Fitting a minibinder to a bacterial DUF433 domain

This site asks a binder to cover aromatic side chains while also satisfying the amides, charges and loop backbone around them. Burying a greasy patch generally pays, but burying a polar group without a partner costs. The target is a bacterial DUF433 domain-containing protein, and the 92-residue binder meets it with its third and fourth helices.

Target sequence: MFQPTQYNLIQKTPGVCGGNARIRDTRIPVWTLVSFRQQGVSEQELLENYPGLNQQDLTAAWSYYAQHSAEIDQIIADDN

Starting binder: MRRRKVREIARMLLELGKAILEGDAASIERLAEKGRRLGISEEEFERFARKFRRRLRFFGGPSPDSPEARAFERDIRIQARIDARRLARRLR

Backbone model:
């Protein structure tokens, strides 16, 4: 069964979201999703608040965080 | 559970985020007064204001009617609910 790989699920674009990693072409930063999860927001509540996102988008955000934790942790710390 | 108090705090924090987005200093002052009536200290109110100003910088955007502003408002709506629940627990 052919399953197309979704390329560019995580993008950095100068001038958008401060140049921070974001979901596809949206204005939803990875760091925000990670921060809300750490504050106790469930994945289901995230999808309800971001109706343009799907589970694949969330999975991509968590994979990005796992590989770029120092970057994301610093942004979250700076927000506090 | 005091859900009404949580909703009042969340609404106040969302209004603060919108006032910051619009640069409406008079509304920020009135919201500081409302916060005091809800039991929020001046220091706590200033912490929320600083957090929301930092968030606004992350989203960027040329105007309050932009997609960036809408993204900021969505972010602040979620954050305000979280902060309101946390604050309501401390105030009780």
């Amino acid at each position: 069964m052919f399953q197309p790989t979704q390329y560019n699920l995580i993008q950095k674009t100068p001038g958008v979201c401060g140049g921070n990693a974001r979901i596809r072409d949206t204005r939803i930063p990875v760091w925000t999703l990670v921060s809300f999860r750490q504050q106790g927001v469930s994945e289901q509540e995230l999808l309800e608040n971001y109706p343009g996102l799907n589970q694949q988008d969330l999975t991509a955000a968590w994979s990005y965080y796992a590989q770029h934790s120092a970057e994301i942790d610093q942004i979250i710390a700076d927000d506090n | 559970m005091r859900r009404r108090k949580v909703r009042e705090i969340a609404r106040m924090l969302l209004e603060l985020g919108k006032a910051i987005l619009e640069g409406d200093a008079a509304s920020i002052e009135r919201l500081a007064e409302k916060g005091r009536r809800l039991g929020i200290s001046e220091e706590e109110f200033e912490r929320f204001a600083r957090k929301f100003r930092r968030r606004l910088r992350f989203f960027g955007g040329p105007s309050p009617d932009s997609p960036e502003a809408r993204a900021f408002e969505r972010d602040i709506r979620i954050q305000a609910r979280i902060d309101a629940r946390r604050l309501a627990r401390r105030l009780r």

All structures and outcomes here come from computer prediction, and nothing is measured at the bench. Each round changes the incumbent, meaning the best binder so far.

Round 1 puts serine in place of Gln79 and tryptophan in place of Arg81. In this variant, predicted recognition of the target is far poorer. In the incumbent, Gln79 rests on target Phe36 and hydrogen-bonds to target Gln39, while Arg81 hydrogen-bonds to target Asn49. The variant has no reliable placement, so the cost cannot be divided between the changes.

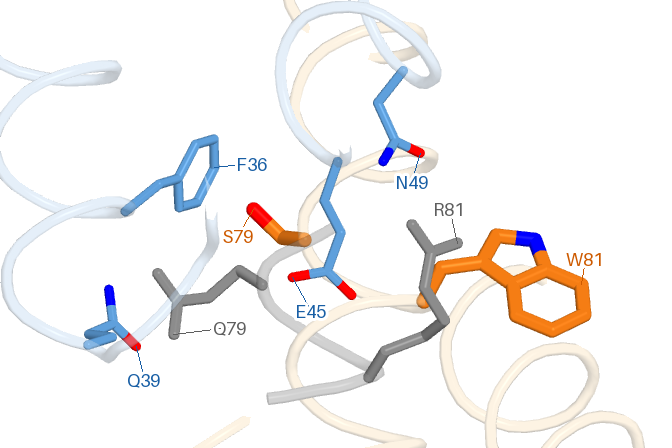
Ser79 and Trp81 with target Phe36, Gln39, Glu45 and Asn49, showing old side chains in gray, new ones in orange and the target in blue. In every panel, a dashed line is a polar contact in that particular model; a bond that most other predictions lack is treated as absent in the text.

As a result of round 2, asparagine in place of Arg81 and leucine in place of Ile82, predicted affinity decreases. Leucine keeps isoleucine's contacts with target Phe36, Gln39 and Val41. The short asparagine loses the bond to target Asn49, making it the likelier culprit.

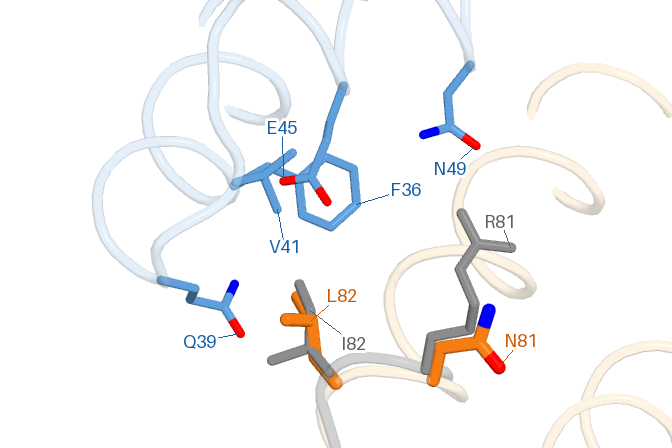
Asn81 and Leu82 with target Phe36, Gln39, Val41 and Asn49.

Round 3 brings lysine in place of Arg54 and valine in place of Ile82, and the outcome is a predicted gain in binding. Lysine stays against target Asp79 but drops the hydrogen bond to the target's Asp78 backbone. Valine keeps only target Gln39, and binder Phe58 shifts toward target Cys17 and Pro29. These contacts do not readily explain the gain. Both changes carry forward.

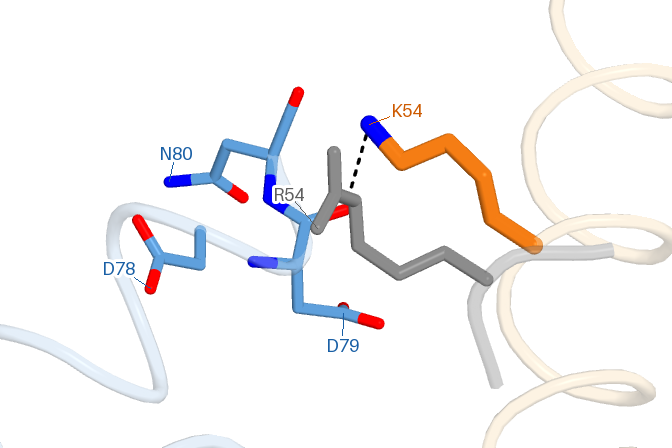
Lysine in place of Arg54, with target Asp78 and Asp79.

Judged against the incumbent, round 4's tyrosine in place of Ile78 confers greatly diminished predicted binding. Isoleucine sits among target Phe36, Asn49 and Tyr50, whereas the variant finds no dependable binding position. The ring is probably too bulky for that space.

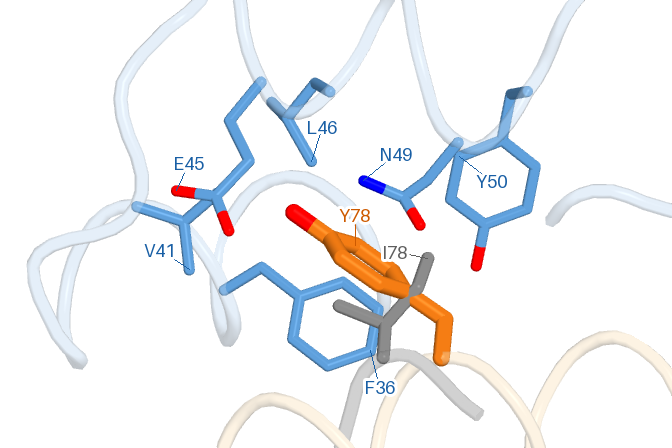
Tyrosine in place of Ile78, with target Phe36, Asn49 and Tyr50.

Once round 5 puts methionine in place of Phe58 and leucine in place of Gln79, affinity is expected to be much lower. Phenylalanine touches target Cys17, Asn20, Pro29 and Trp31, but methionine retains only Trp31. Leucine still covers target Phe36 but cannot hydrogen-bond to target Gln39. Either loss could matter.

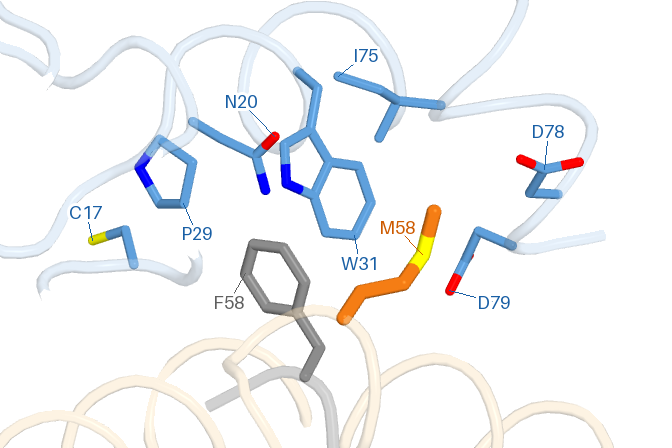
Methionine in place of Phe58, with target Cys17, Asn20, Pro29 and Trp31.

In the round 6 variant, with tyrosine in place of Glu68, modelled recognition is poorer. Glutamate forms a salt bridge with target Arg27. Tyrosine lies against that arginine and hydrogen-bonds to it, but a neutral hydroxyl apparently cannot replace the negative charge.

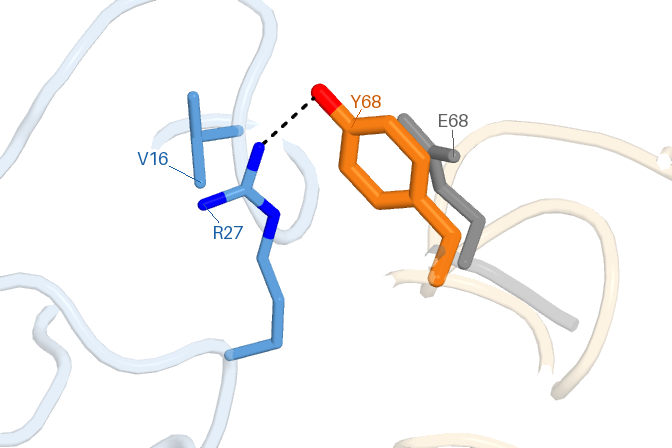
Tyrosine in place of Glu68, with target Val16 and Arg27.

As a result of round 7, leucine in place of Phe58 and histidine in place of Asp75, predicted affinity increases. Leucine gives up target Cys17 and Pro29, keeps Trp31, reaches target Ile75 and hydrogen-bonds through the backbone to target Asn20. Where aspartate only grazes the target, histidine settles against its Trp31, Thr32 and Phe36. A ring plausibly suits this aromatic patch better than a carboxylate, though neither change is tested alone. Both join the incumbent.

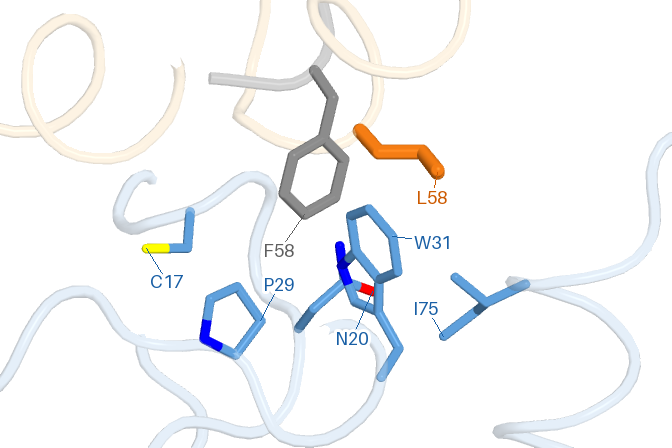
Leucine in place of Phe58, with target Asn20, Trp31 and Ile75.

Round 8 has alanine in place of Lys54 and leucine in place of Arg55, and the outcome is a predicted loss of binding. Alanine cannot make lysine's current hydrogen bond to the target's Ala77 backbone, while leucine touches target Trp31 as arginine does. Removing both positive charges beside the target's acidic Asp78 and Asp79 may be the problem.

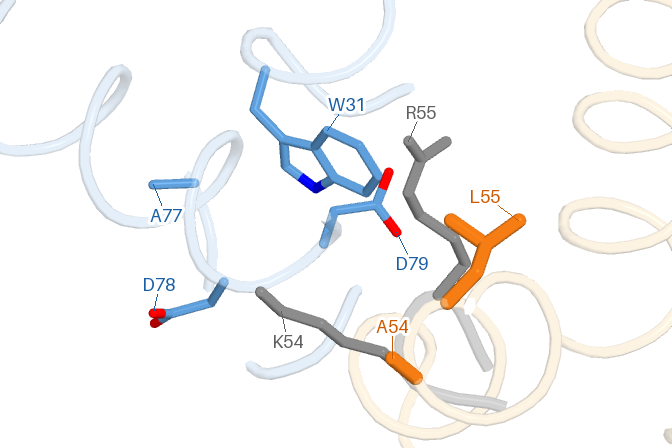
Ala54 and Leu55 with target Trp31, Ala77, Asp78 and Asp79.

Judged against the incumbent, round 9's leucine in place of Lys54 and methionine in place of Gln79 confer far weaker predicted binding. Neither greasy side chain can reproduce the old hydrogen bonds, to the target's Ala77 backbone and Gln39 respectively. The docking is too uncertain to reveal new contacts.

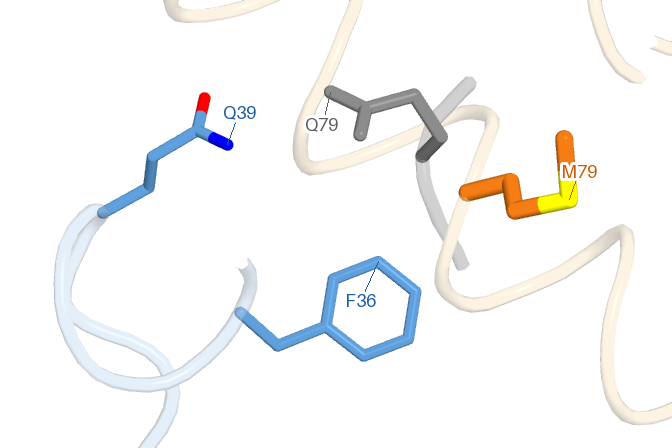
Methionine in place of Gln79, with target Phe36 and Gln39.

With round 10's isoleucine in place of Leu58 and methionine in place of Ile78, affinity is expected to be much lower. Residue 58 leaves target Trp31 and Ile75, and its backbone bond switches from target Asn20 to Gly18. Methionine reaches target Val41 and Glu45 but abandons Tyr50, so the extra reach seems to come at the expense of aromatic packing.

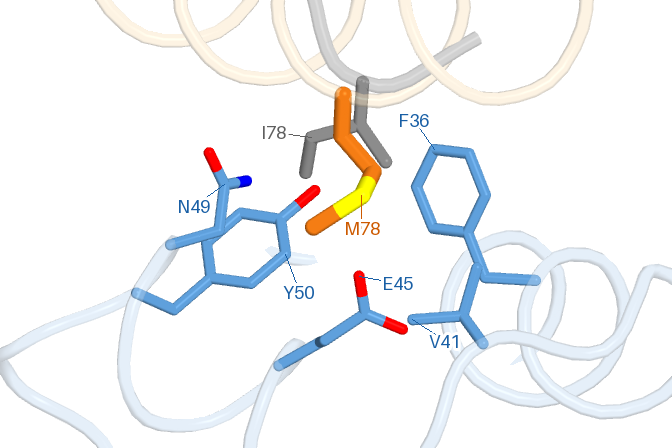
Methionine in place of Ile78, with target Phe36, Val41, Glu45 and Tyr50.

Round 11 uses isoleucine in place of Leu58 and asparagine in place of Asp83. In this variant, predicted recognition is far poorer. Residue 83 merely brushes target Gln39 either way, while isoleucine again loses target Asn20, Trp31 and Ile75. The repeat points to position 58, where branching next to the backbone may spoil the fit.

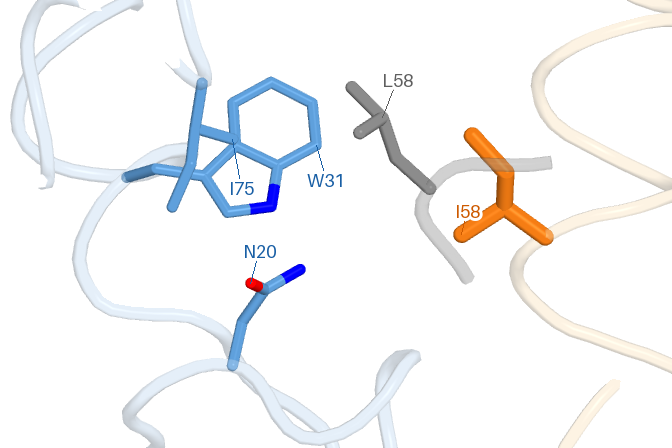
Isoleucine in place of Leu58, with target Asn20, Trp31 and Ile75.

As a result of round 12, leucine in place of Gly60 and tyrosine in place of Pro67, computed affinity falls sharply. The loop glycine skims target Cys17 and Gly18, whereas leucine makes no lasting contact. Tyrosine touches target Arg27 as proline does, but binder Glu68 loses its salt bridge there. Glycine and proline have unusual backbone preferences, so replacing them may distort this corner.

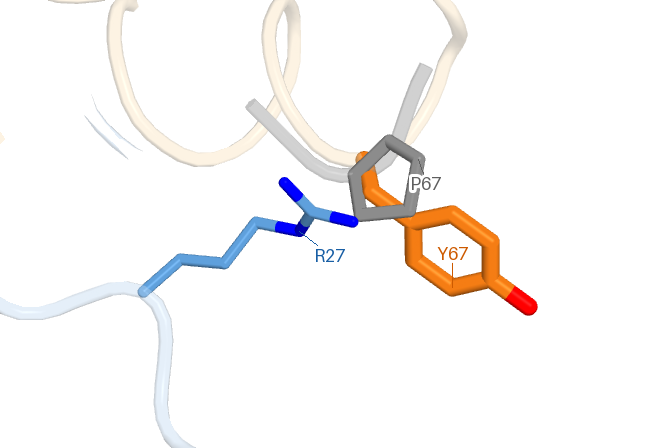
Tyrosine in place of Pro67, with target Arg27.

The outcome of round 13, glycine in place of Phe59, is a large predicted loss of binding. The ring's contacts with target Pro29 and Trp31 vanish, the binder shifts, and its Leu58 loses target Asn20 and Trp31. Phe59 appears to anchor its neighbor as well as itself.

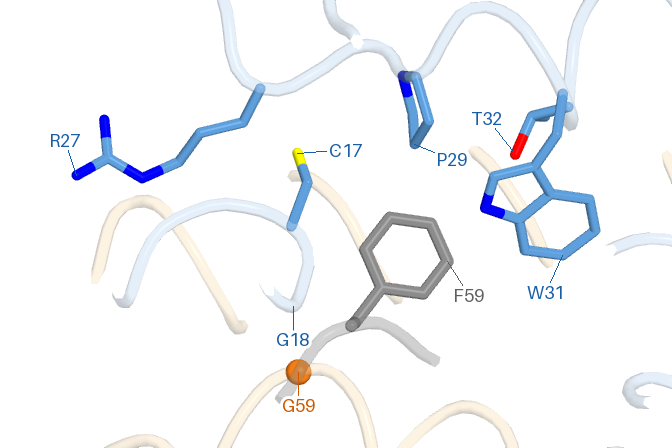
Glycine in place of Phe59, with target Pro29 and Trp31.

Judged against the incumbent, round 14's aspartate in place of Glu68 confers improved predicted binding. It preserves the salt bridge to target Arg27 and adds a hydrogen bond to the target's Cys17 backbone, while binder Phe59 gains a backbone bond to target Gly18. The shorter acid probably lets the target's loop sit more snugly. Asp68 is kept.

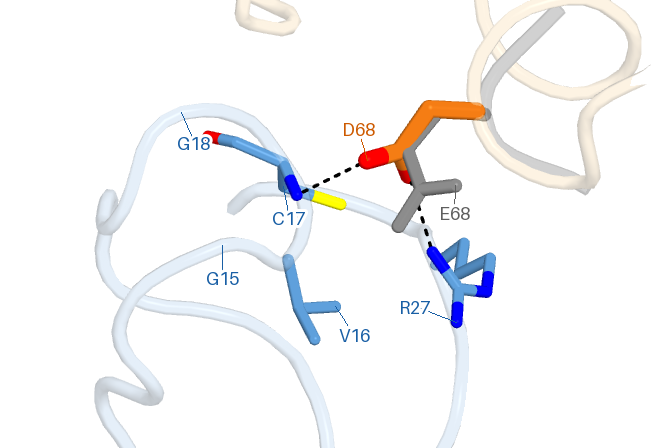
Aspartate in place of Glu68, with target Cys17, Gly18 and Arg27.

Once round 15 puts arginine in place of Glu15 and asparagine in place of Gly61, predicted affinity is about the same. Neither position, in the first helix and a loop respectively, steadily touches the target before or after. The incumbent stays.

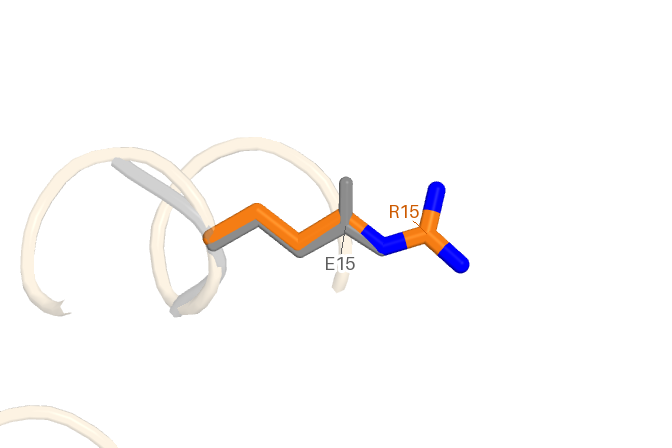
Arginine in place of Glu15, with no target residue near enough to draw.

In the round 16 variant, with valine in place of Phe59 and glutamine in place of Arg86, modelled recognition is far poorer. Position 86 is marginal to target Gln39 in both forms. Valine loses target Gly18, Pro29 and Trp31, and binder Leu58 comes away too. The resemblance to the glycine variant suggests that position 59 needs a large side chain.

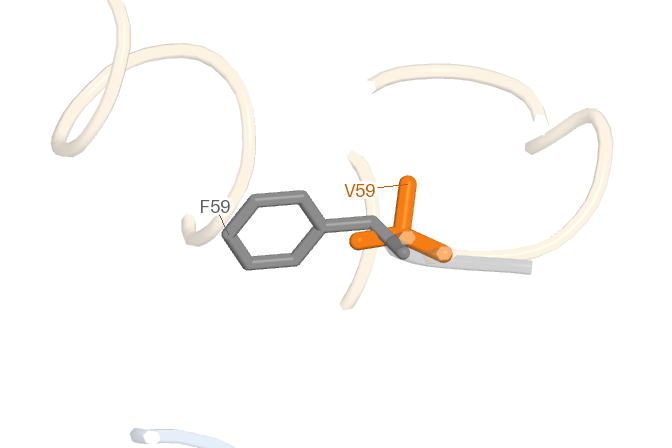
Valine in place of Phe59, with the old binder overlaid on the new pose and no target residue near enough to draw.

As a result of round 17, glutamine in place of Arg55 and glutamate in place of Arg74, predicted affinity roughly holds. Glutamine keeps target Trp31 but forfeits the salt bridge to target Asp79, and glutamate leans on target Tyr50 as arginine does. Packing may matter more than charge at these positions. Neither change is adopted.

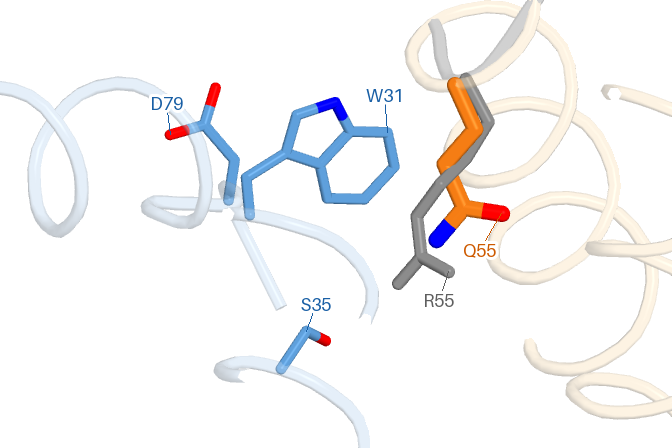
Glutamine in place of Arg55, with target Trp31, Ser35 and Asp79.

The best design is the round 14 binder, carrying Lys54, Leu58, Asp68, His75 and Val82. Its interface is modelled with confidence, and its predicted binding is far better than the starting design's.

Final binder: MRRRKVREIARMLLELGKAILEGDAASIERLAEKGRRLGISEEEFERFARKFRKRLRLFGGPSPDSPDARAFERHIRIQARVDARRLARRLR

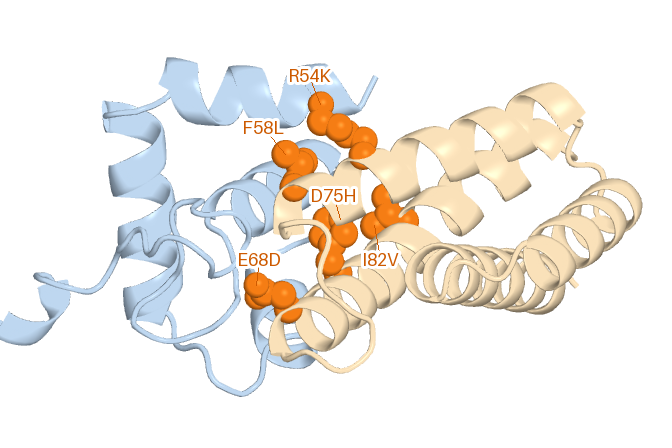
The final complex, with the target pale blue, the binder pale orange and side chains that differ from the start as orange spheres.

The predictions favor a binder that covers target Pro29 and Trp31 with a large ring at 59 and places leucine beside it at 58. They favor a short acid at 68 for target Arg27 and the Cys17 backbone, and isoleucine at 78 between target Phe36 and Tyr50. With less certainty, since these positions only change in pairs, they favor histidine at 75 on the aromatic patch, glutamine at 79 for target Gln39, arginine at 81 for target Glu45 and Asn49, lysine at 54 near target Asp78, and valine at 82.

They disfavor shrinking residue 59 or putting tyrosine at 68 or 78. Isoleucine at 58, loss of the amide at 79, and replacing Gly60 and Pro67 together also look best avoided. The charges at 55 and 74 appear more negotiable.